Target, a putative HTH-type transcriptional regulator from Bacillota: MYTVKEISKEMGMSEHTIRYYTDRGLVPNVKRDKNGHRVFDEESVNWLTSVKCLRECGMSLDSIKEYEELSILGDSTVEARYEIIAKQRDAAVEQLEEAKRRLEYLNKKVGFYIDIIDKKKPDLMNPNNWPVKPGN

Starting binder, a 94-residue miniprotein: GSGSMSPGEFEAARQRLLELKDKYPEASQYEALKAEVSKIPASDALQADLQEGMDDLKELLATGDATVDELVDTLIKVVDQHEQDQKAAEAAAQ

In silico complex, binder last:
Amino acid sequence: MYTVKEISKEMGMSEHTIRYYTDRGLVPNVKRDKNGHRVFDEESVNWLTSVKCLRECGMSLDSIKEYEELSILGDSTVEARYEIIAKQRDAAVEQLEEAKRRLEYLNKKVGFYIDIIDKKKPDLMNPNNWPVKPGN
Amino acid sequence: GSGSMSPGEFEAARQRLLELKDKYPEASQYEALKAEVSKIPASDALQADLQEGMDDLKELLATGDATVDELVDTLIKVVDQHEQDQKAAEAAAQ
Repeated sequence: MYTVKEISKEMGMSEHTIRYYTDRGLVPNVKRDKNGHRVFDEESVNWLTSVKCLRECGMSLDSIKEYEELSILGDSTVEARYEIIAKQRDAAVEQLEEAKRRLEYLNKKVGFYIDIIDKKKPDLMNPNNWPVKPGN
Repeated sequence: GSGSMSPGEFEAARQRLLELKDKYPEASQYEALKAEVSKIPASDALQADLQEGMDDLKELLATGDATVDELVDTLIKVVDQHEQDQKAAEAAAQ
């Protein structure tokens, strides 16, 4: 059995967030010791890990609750649960492709600045170094 | 003192949290709410835990995953747990 403090240290999730998630019913079968402190078995910790991961994927807590309620209803909801996860996977792929494009731009800009710092190219990021136009 | 609180002090802290919930009901008022929570007379341990609760749930308020009502209910549960722990420690010391 694990305490909130042990889970918080291991998962990097704040203690009050863990308590809030359990109070919202996002983690089934959480027990309490004689002093009223929450204790978690391995299944409950794994369930909490899933909540953390789905939150990091951008799911709202309400959407996570709905997904979990489908799981609790049993095997008849497997296709509905698949569709929820597949939608999150597709959104994550789109975000990754956008991040790849941003990284490509920044890599080029870093390379340009390295060449300026190494004095291999003029600093054309400074508008004062732009070519003087004819007729002015 | 700083290490223990009377039952009346615990009840006053709960009542103040309920008043602050009504006064600062919107997530946009988080900083004002946090400042008022910091003024609640409490042991150092309880006040630190209340502030940690405010800090820990800030992101959930910002995303709309939590309401101020739910934040304050969480803080009230922190007060309740501190009172229960204090009673358990006092019983163990006898």

The target's site comprises helical residues H16, T17, R19, Y20, Y21, D23, R24, R55 and L61, strand residues R32, G36 and H37, and loop residues S14, K34, N35 and S60. The binder meets it with helix 3, helix 4 and the loop between them.

All structures and outcomes here are computed, and none comes from an experiment. Each variant is compared with the template, the best design so far.

## Variant 1

G to R at position 53 is predicted to bind more weakly. The binder's G53, in helix 3, only grazes target H16, and the variant cannot be placed reliably. Arginine may be too large for that gap.

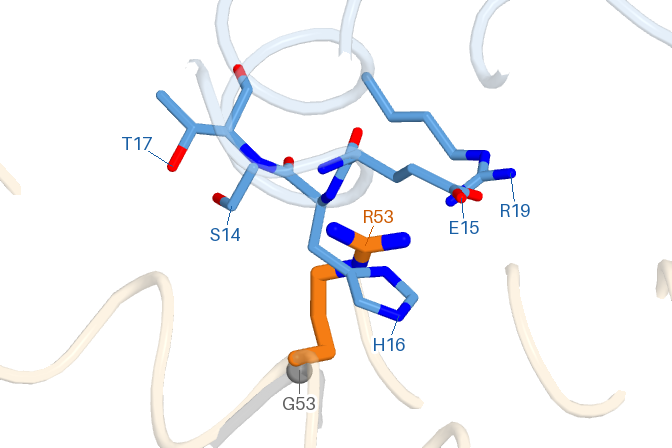
G to R at position 53 on the template's pose, near target S14, H16 and R19; old side chains are gray, new ones orange and target residues blue. The close-ups each come from a single predicted structure, whose polar contacts are dashed; the text counts only contacts that most of the models share.

## Variant 2

T to S at position 63 is predicted to be tolerated, scoring level with the template, which stays. Either helix 3 residue just brushes target R55, so threonine's methyl seems to add little.

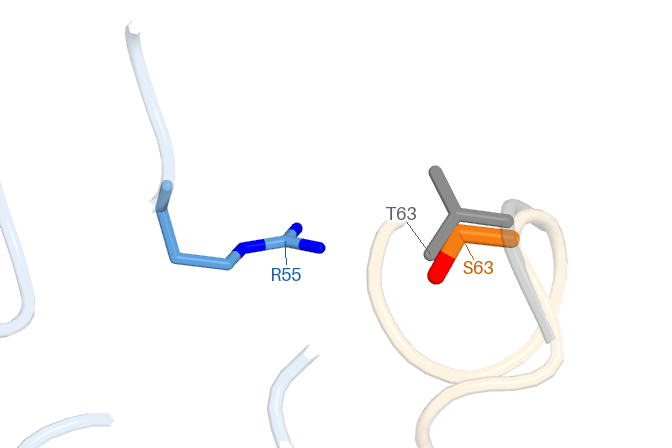
T to S at position 63, beside target R55.

## Variant 3

With D to G at position 65, predicted affinity decreases. The binder's loop residue D65 forms a salt bridge with target R55, packs against L61 and makes backbone hydrogen bonds involving Y20, R24 and L61. The variant's pose is uncertain; glycine removes the charge and may loosen the loop.

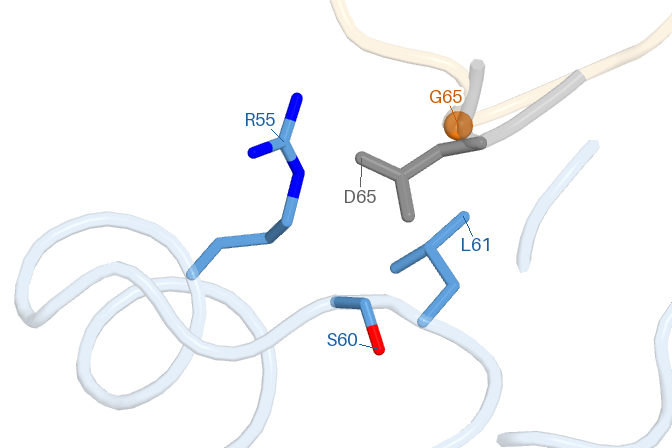
D to G at position 65 on the template's pose, near target R55, S60 and L61.

## Variant 4

D to E at position 56, with E to I at position 70, is disfavored by the calculation. In helix 3, D56 hydrogen-bonds to target S14, H16 and T17; in helix 4, E70 hydrogen-bonds to target Y20, which an isoleucine side chain cannot do. No dependable pose emerges, and either swap could be responsible.

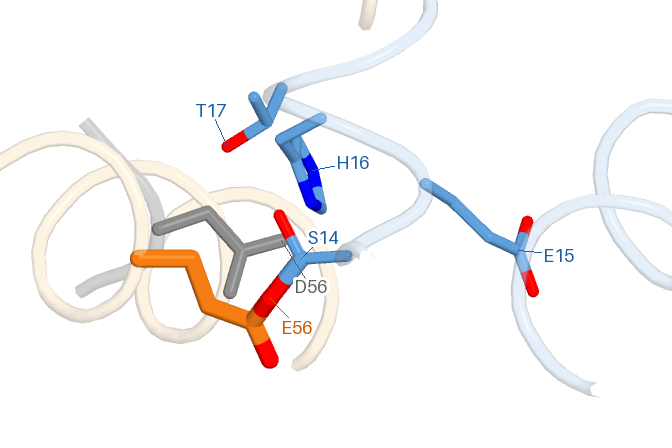
D to E at position 56, with target S14 through T17.

## Variant 5

Pairing D to K at position 65 with Q to S at position 81 scores below the template. Lysine would face target R55 with a like charge, while serine may fall short of target N35 and H37, which Q81 hydrogen-bonds from helix 4. The pose is unresolved and the effects cannot be separated.

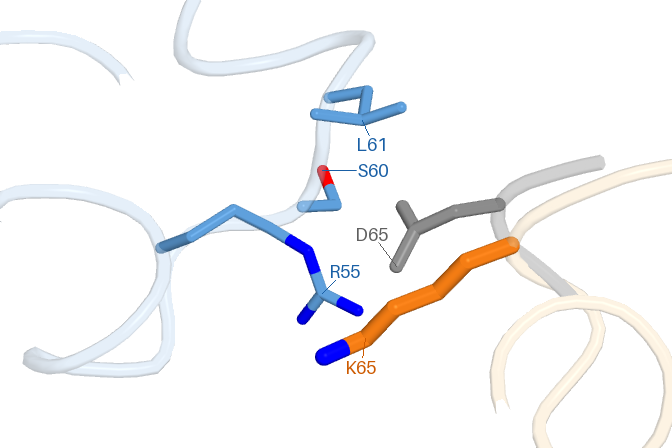
D to K at position 65 on the template's pose, near target R55, S60 and L61.

## Variant 6

E to F at position 52 is predicted to be damaging. E52, in helix 3, lies against target H16. A rigid ring may fit poorly there, although the model gives no trustworthy arrangement to check.

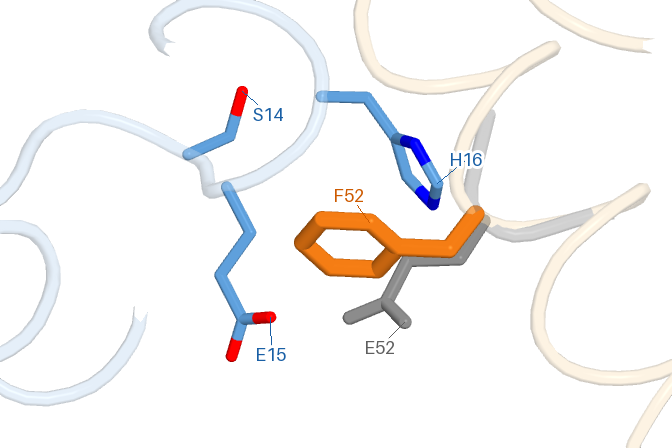
E to F at position 52 on the template's pose, near target S14, E15 and H16.

## Variant 7

The calculation disfavors L to D at position 60 and leaves the pose in doubt. The binder's L60, in helix 3, rests on target Y20. Aspartate probably trades a hydrophobic contact for a charge that is costly to bury.

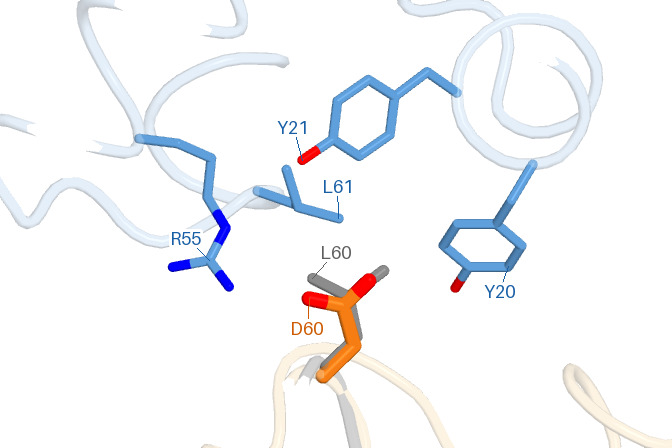
L to D at position 60 on the template's pose, near target Y20, Y21 and L61.

## Variant 8

D to E at position 65 is predicted to bind more weakly, with no settled pose. Glutamate keeps the charge that pairs with target R55, so side-chain length appears to matter too.

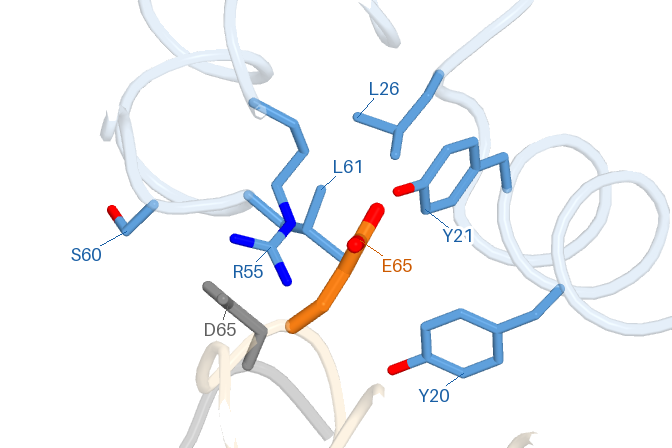
D to E at position 65 on the template's pose, near target R55, S60 and L61.

## Variant 9

With E to M at position 52, predicted affinity increases sharply. Methionine packs against target H16 as glutamate did, while the binder's D49 loses its backbone hydrogen bond to H16 and D56 its bond to target S14. These contacts do not explain the gain. Possibly a flexible, uncharged chain suits the histidine ring better than a carboxylate or rigid phenylalanine. This variant becomes the template.

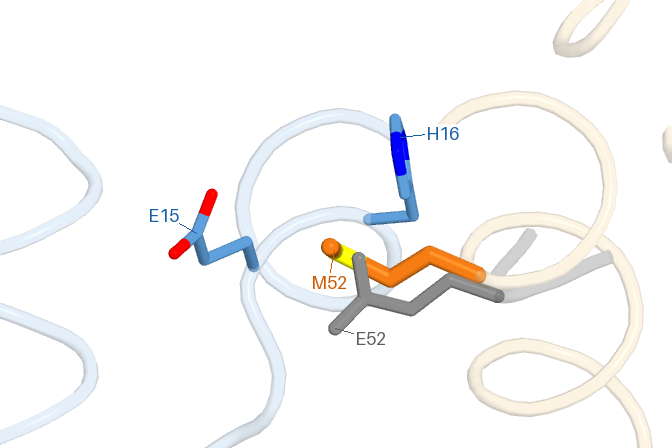
E to M at position 52, beside target E15 and H16.

## Variant 10

E to D at position 59, with K to D at position 77, scores far below the template. Position 59, in helix 3, loses its slight contact with target R55. In helix 4, K77's salt bridge to target D23 gives way to a close pairing of negative charges, although D77 gains a bridge to target R38. Repulsion is a plausible cause, but neither swap is tested alone.

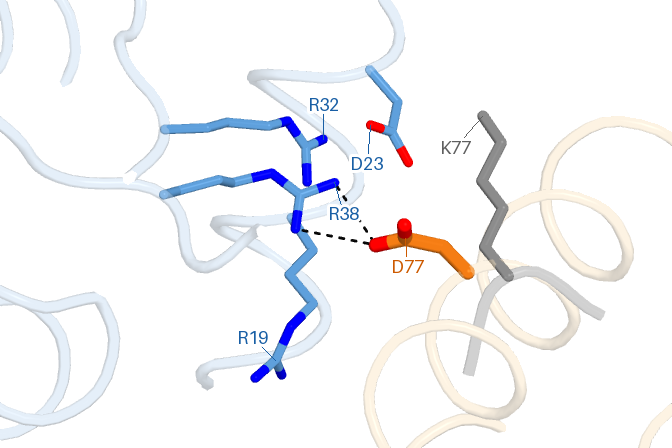
K to D at position 77, among target R19, D23, R32 and R38.

## Variant 11

A to H at position 66 is predicted to be severely damaging. The binder's A66 sits in the loop against target Y20. No credible pose is found with histidine, whose stiff, polar ring may not fit this contact.

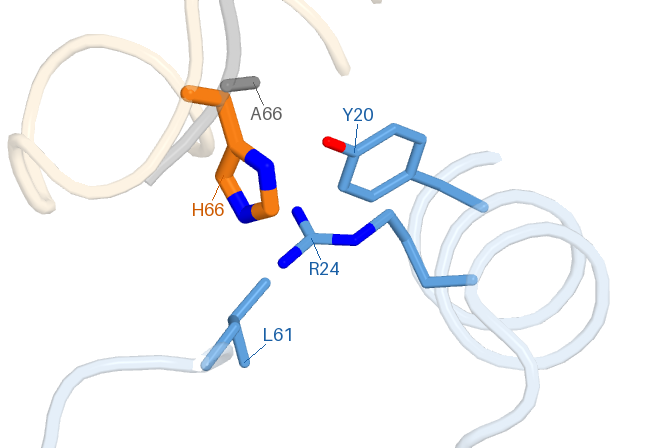
A to H at position 66 on the template's pose, near target Y20, R24 and L61.

## Variant 12

E to R at position 70 is predicted to bind much more weakly, and its placement is unclear. E70 packs on target Y20 and hydrogen-bonds to it. Arginine is a poor substitute as an acceptor and may be repelled by target R24.

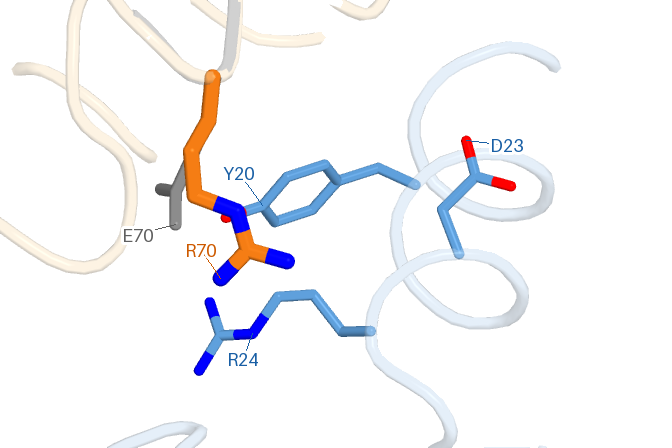
E to R at position 70 on the template's pose, near target Y20, D23 and R24.

## Variant 13

Together, L to S at position 57 and A to F at position 66 are strongly disfavored by the calculation. Both original residues, in helix 3 and the loop, touch target Y20. Serine offers less nonpolar surface and phenylalanine may crowd the tyrosine, but the unreliable pose supports neither explanation over the other.

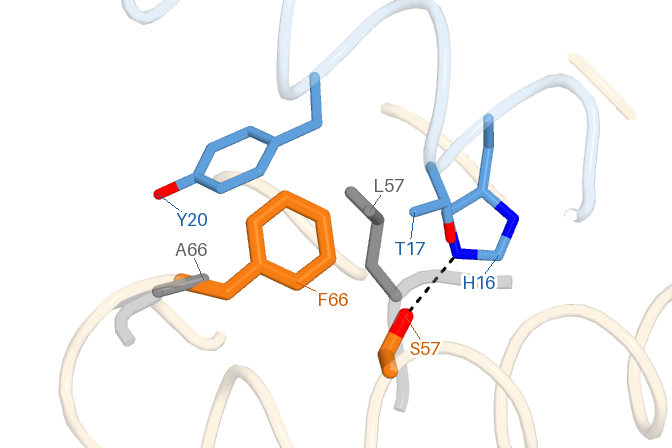
L to S at position 57 and A to F at position 66, with target H16, T17 and Y20.

## Variant 14

For D to N at position 56, predicted affinity decreases steeply and the pose becomes doubtful. The template's D56 hydrogen-bonds to the backbone of target E15 and H16. Asparagine is similar in size but neutral, suggesting that these backbone groups prefer a charged acceptor.

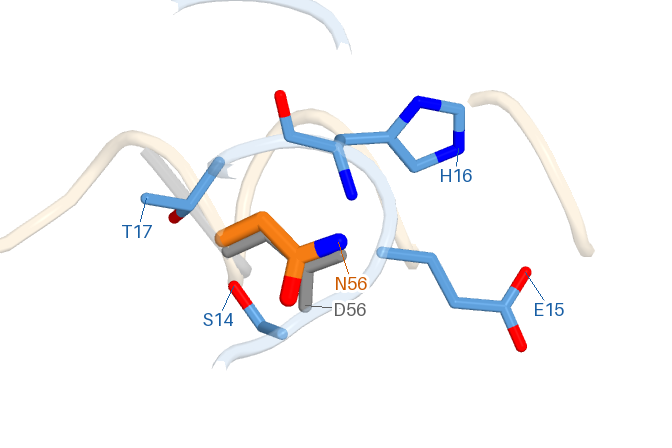
D to N at position 56 on the template's pose, near target S14 through T17.

## Variant 15

M to S at position 52, with E to L at position 59, scores far below the template and yields no firm pose. Serine probably cannot cover target H16 as methionine does, and leucine removes an acid at the fringe of target R55. Either may contribute.

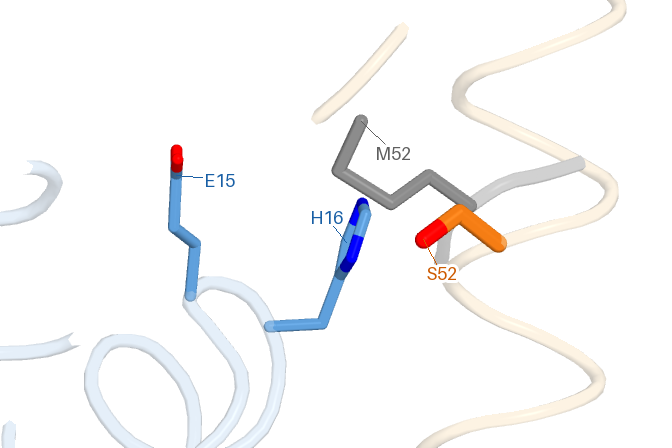
M to S at position 52, beside target E15 and H16.

## Variant 16

A to E at position 45, with A to M at position 66, is predicted to bind more tightly. Position 45, in helix 3, makes no lasting target contact before or after. M66 keeps the packing on target Y20, while the binder's L57 shifts from Y20 to H16. Methionine may mold around the tyrosine better than a ring can, although its contribution is not isolated. Both swaps enter the template.

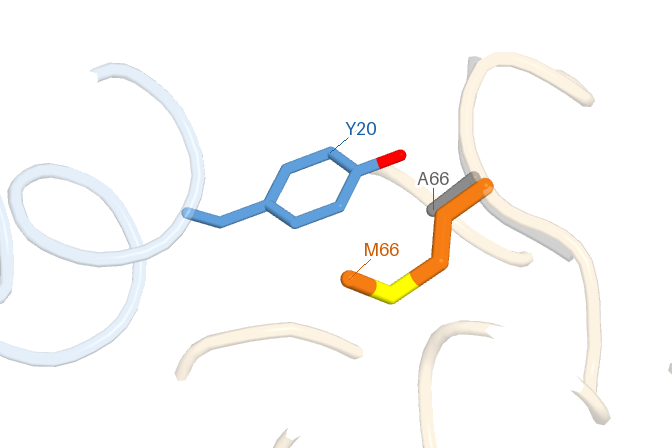
A to M at position 66, beside target Y20.

## Variant 17

D to E at both positions 56 and 65 is predicted to be highly damaging. Yet E56 still hydrogen-bonds to target H16 and T17, and E65 still bridges to target R55. The binder's L60 loses contact with target Y21, but the contacts hardly account for so large a drop. The longer chains may strain the fit, consistent with variant 8.

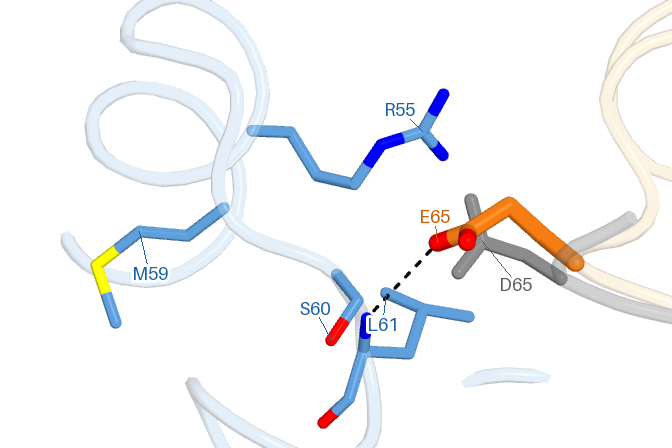
D to E at position 65, with target R55, M59, S60 and L61.

## Variant 18

T to Y at position 74 is favored by the calculation. From helix 4, threonine scarcely reaches target Y20, whereas tyrosine packs against target H16, R19 and Y20 and hydrogen-bonds to H16. The binder's L57 regains Y20 and its L60 meets target L61, while D56 and D65 lose some backbone hydrogen bonds. The ring likely fills unused space, and the swap is kept.

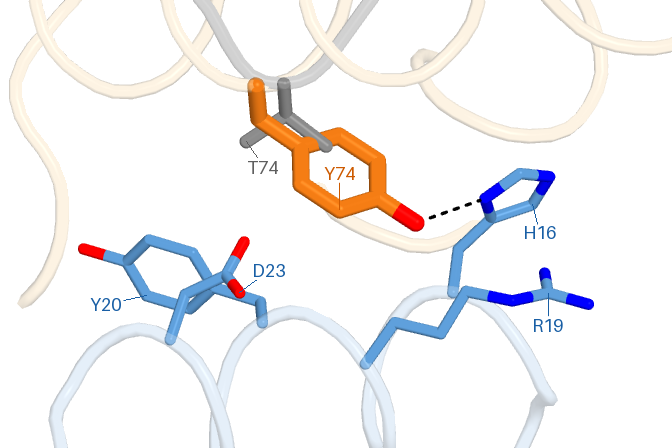
T to Y at position 74, among target H16, R19, Y20 and D23.

## The resulting design

Variant 18 is the best overall, carrying E45, M52, M66 and Y74. It scores far above the starting binder, and its interface is modelled with confidence.

Final sequence: GSGSMSPGEFEAARQRLLELKDKYPEASQYEALKAEVSKIPASDELQADLQMGMDDLKELLATGDMTVDELVDYLIKVVDQHEQDQKAAEAAAQ

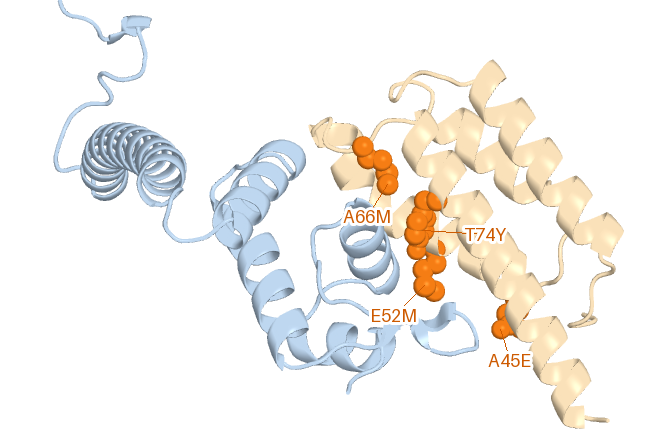
The final complex, with the target pale blue, the binder pale orange and changed side chains as orange spheres.

## What the target wants

The predictions favor nonpolar and aromatic packing around target H16 and Y20. On the binder, that means flexible methionine at 52, leucine at 60 and tyrosine at 74, whose hydroxyl adds a hydrogen bond. Leucine at 57 and methionine at 66 join this patch, though their support comes only from paired swaps.

Around the patch, the predictions favor short aspartates at binder positions 56, facing target S14 and H16, and 65, facing target R55. Glutamate at 70 hydrogen-bonds to target Y20, and lysine at 77 complements target D23. The binder's Q81, Q84 and D85 add polar contacts with target N35 and H37, but none is tested alone.

The calculations argue against arginine at 53 or 70, rings at 52 or 66, an acid at 60 and probably at 77, and lengthening or neutralizing the aspartates at 56 and 65.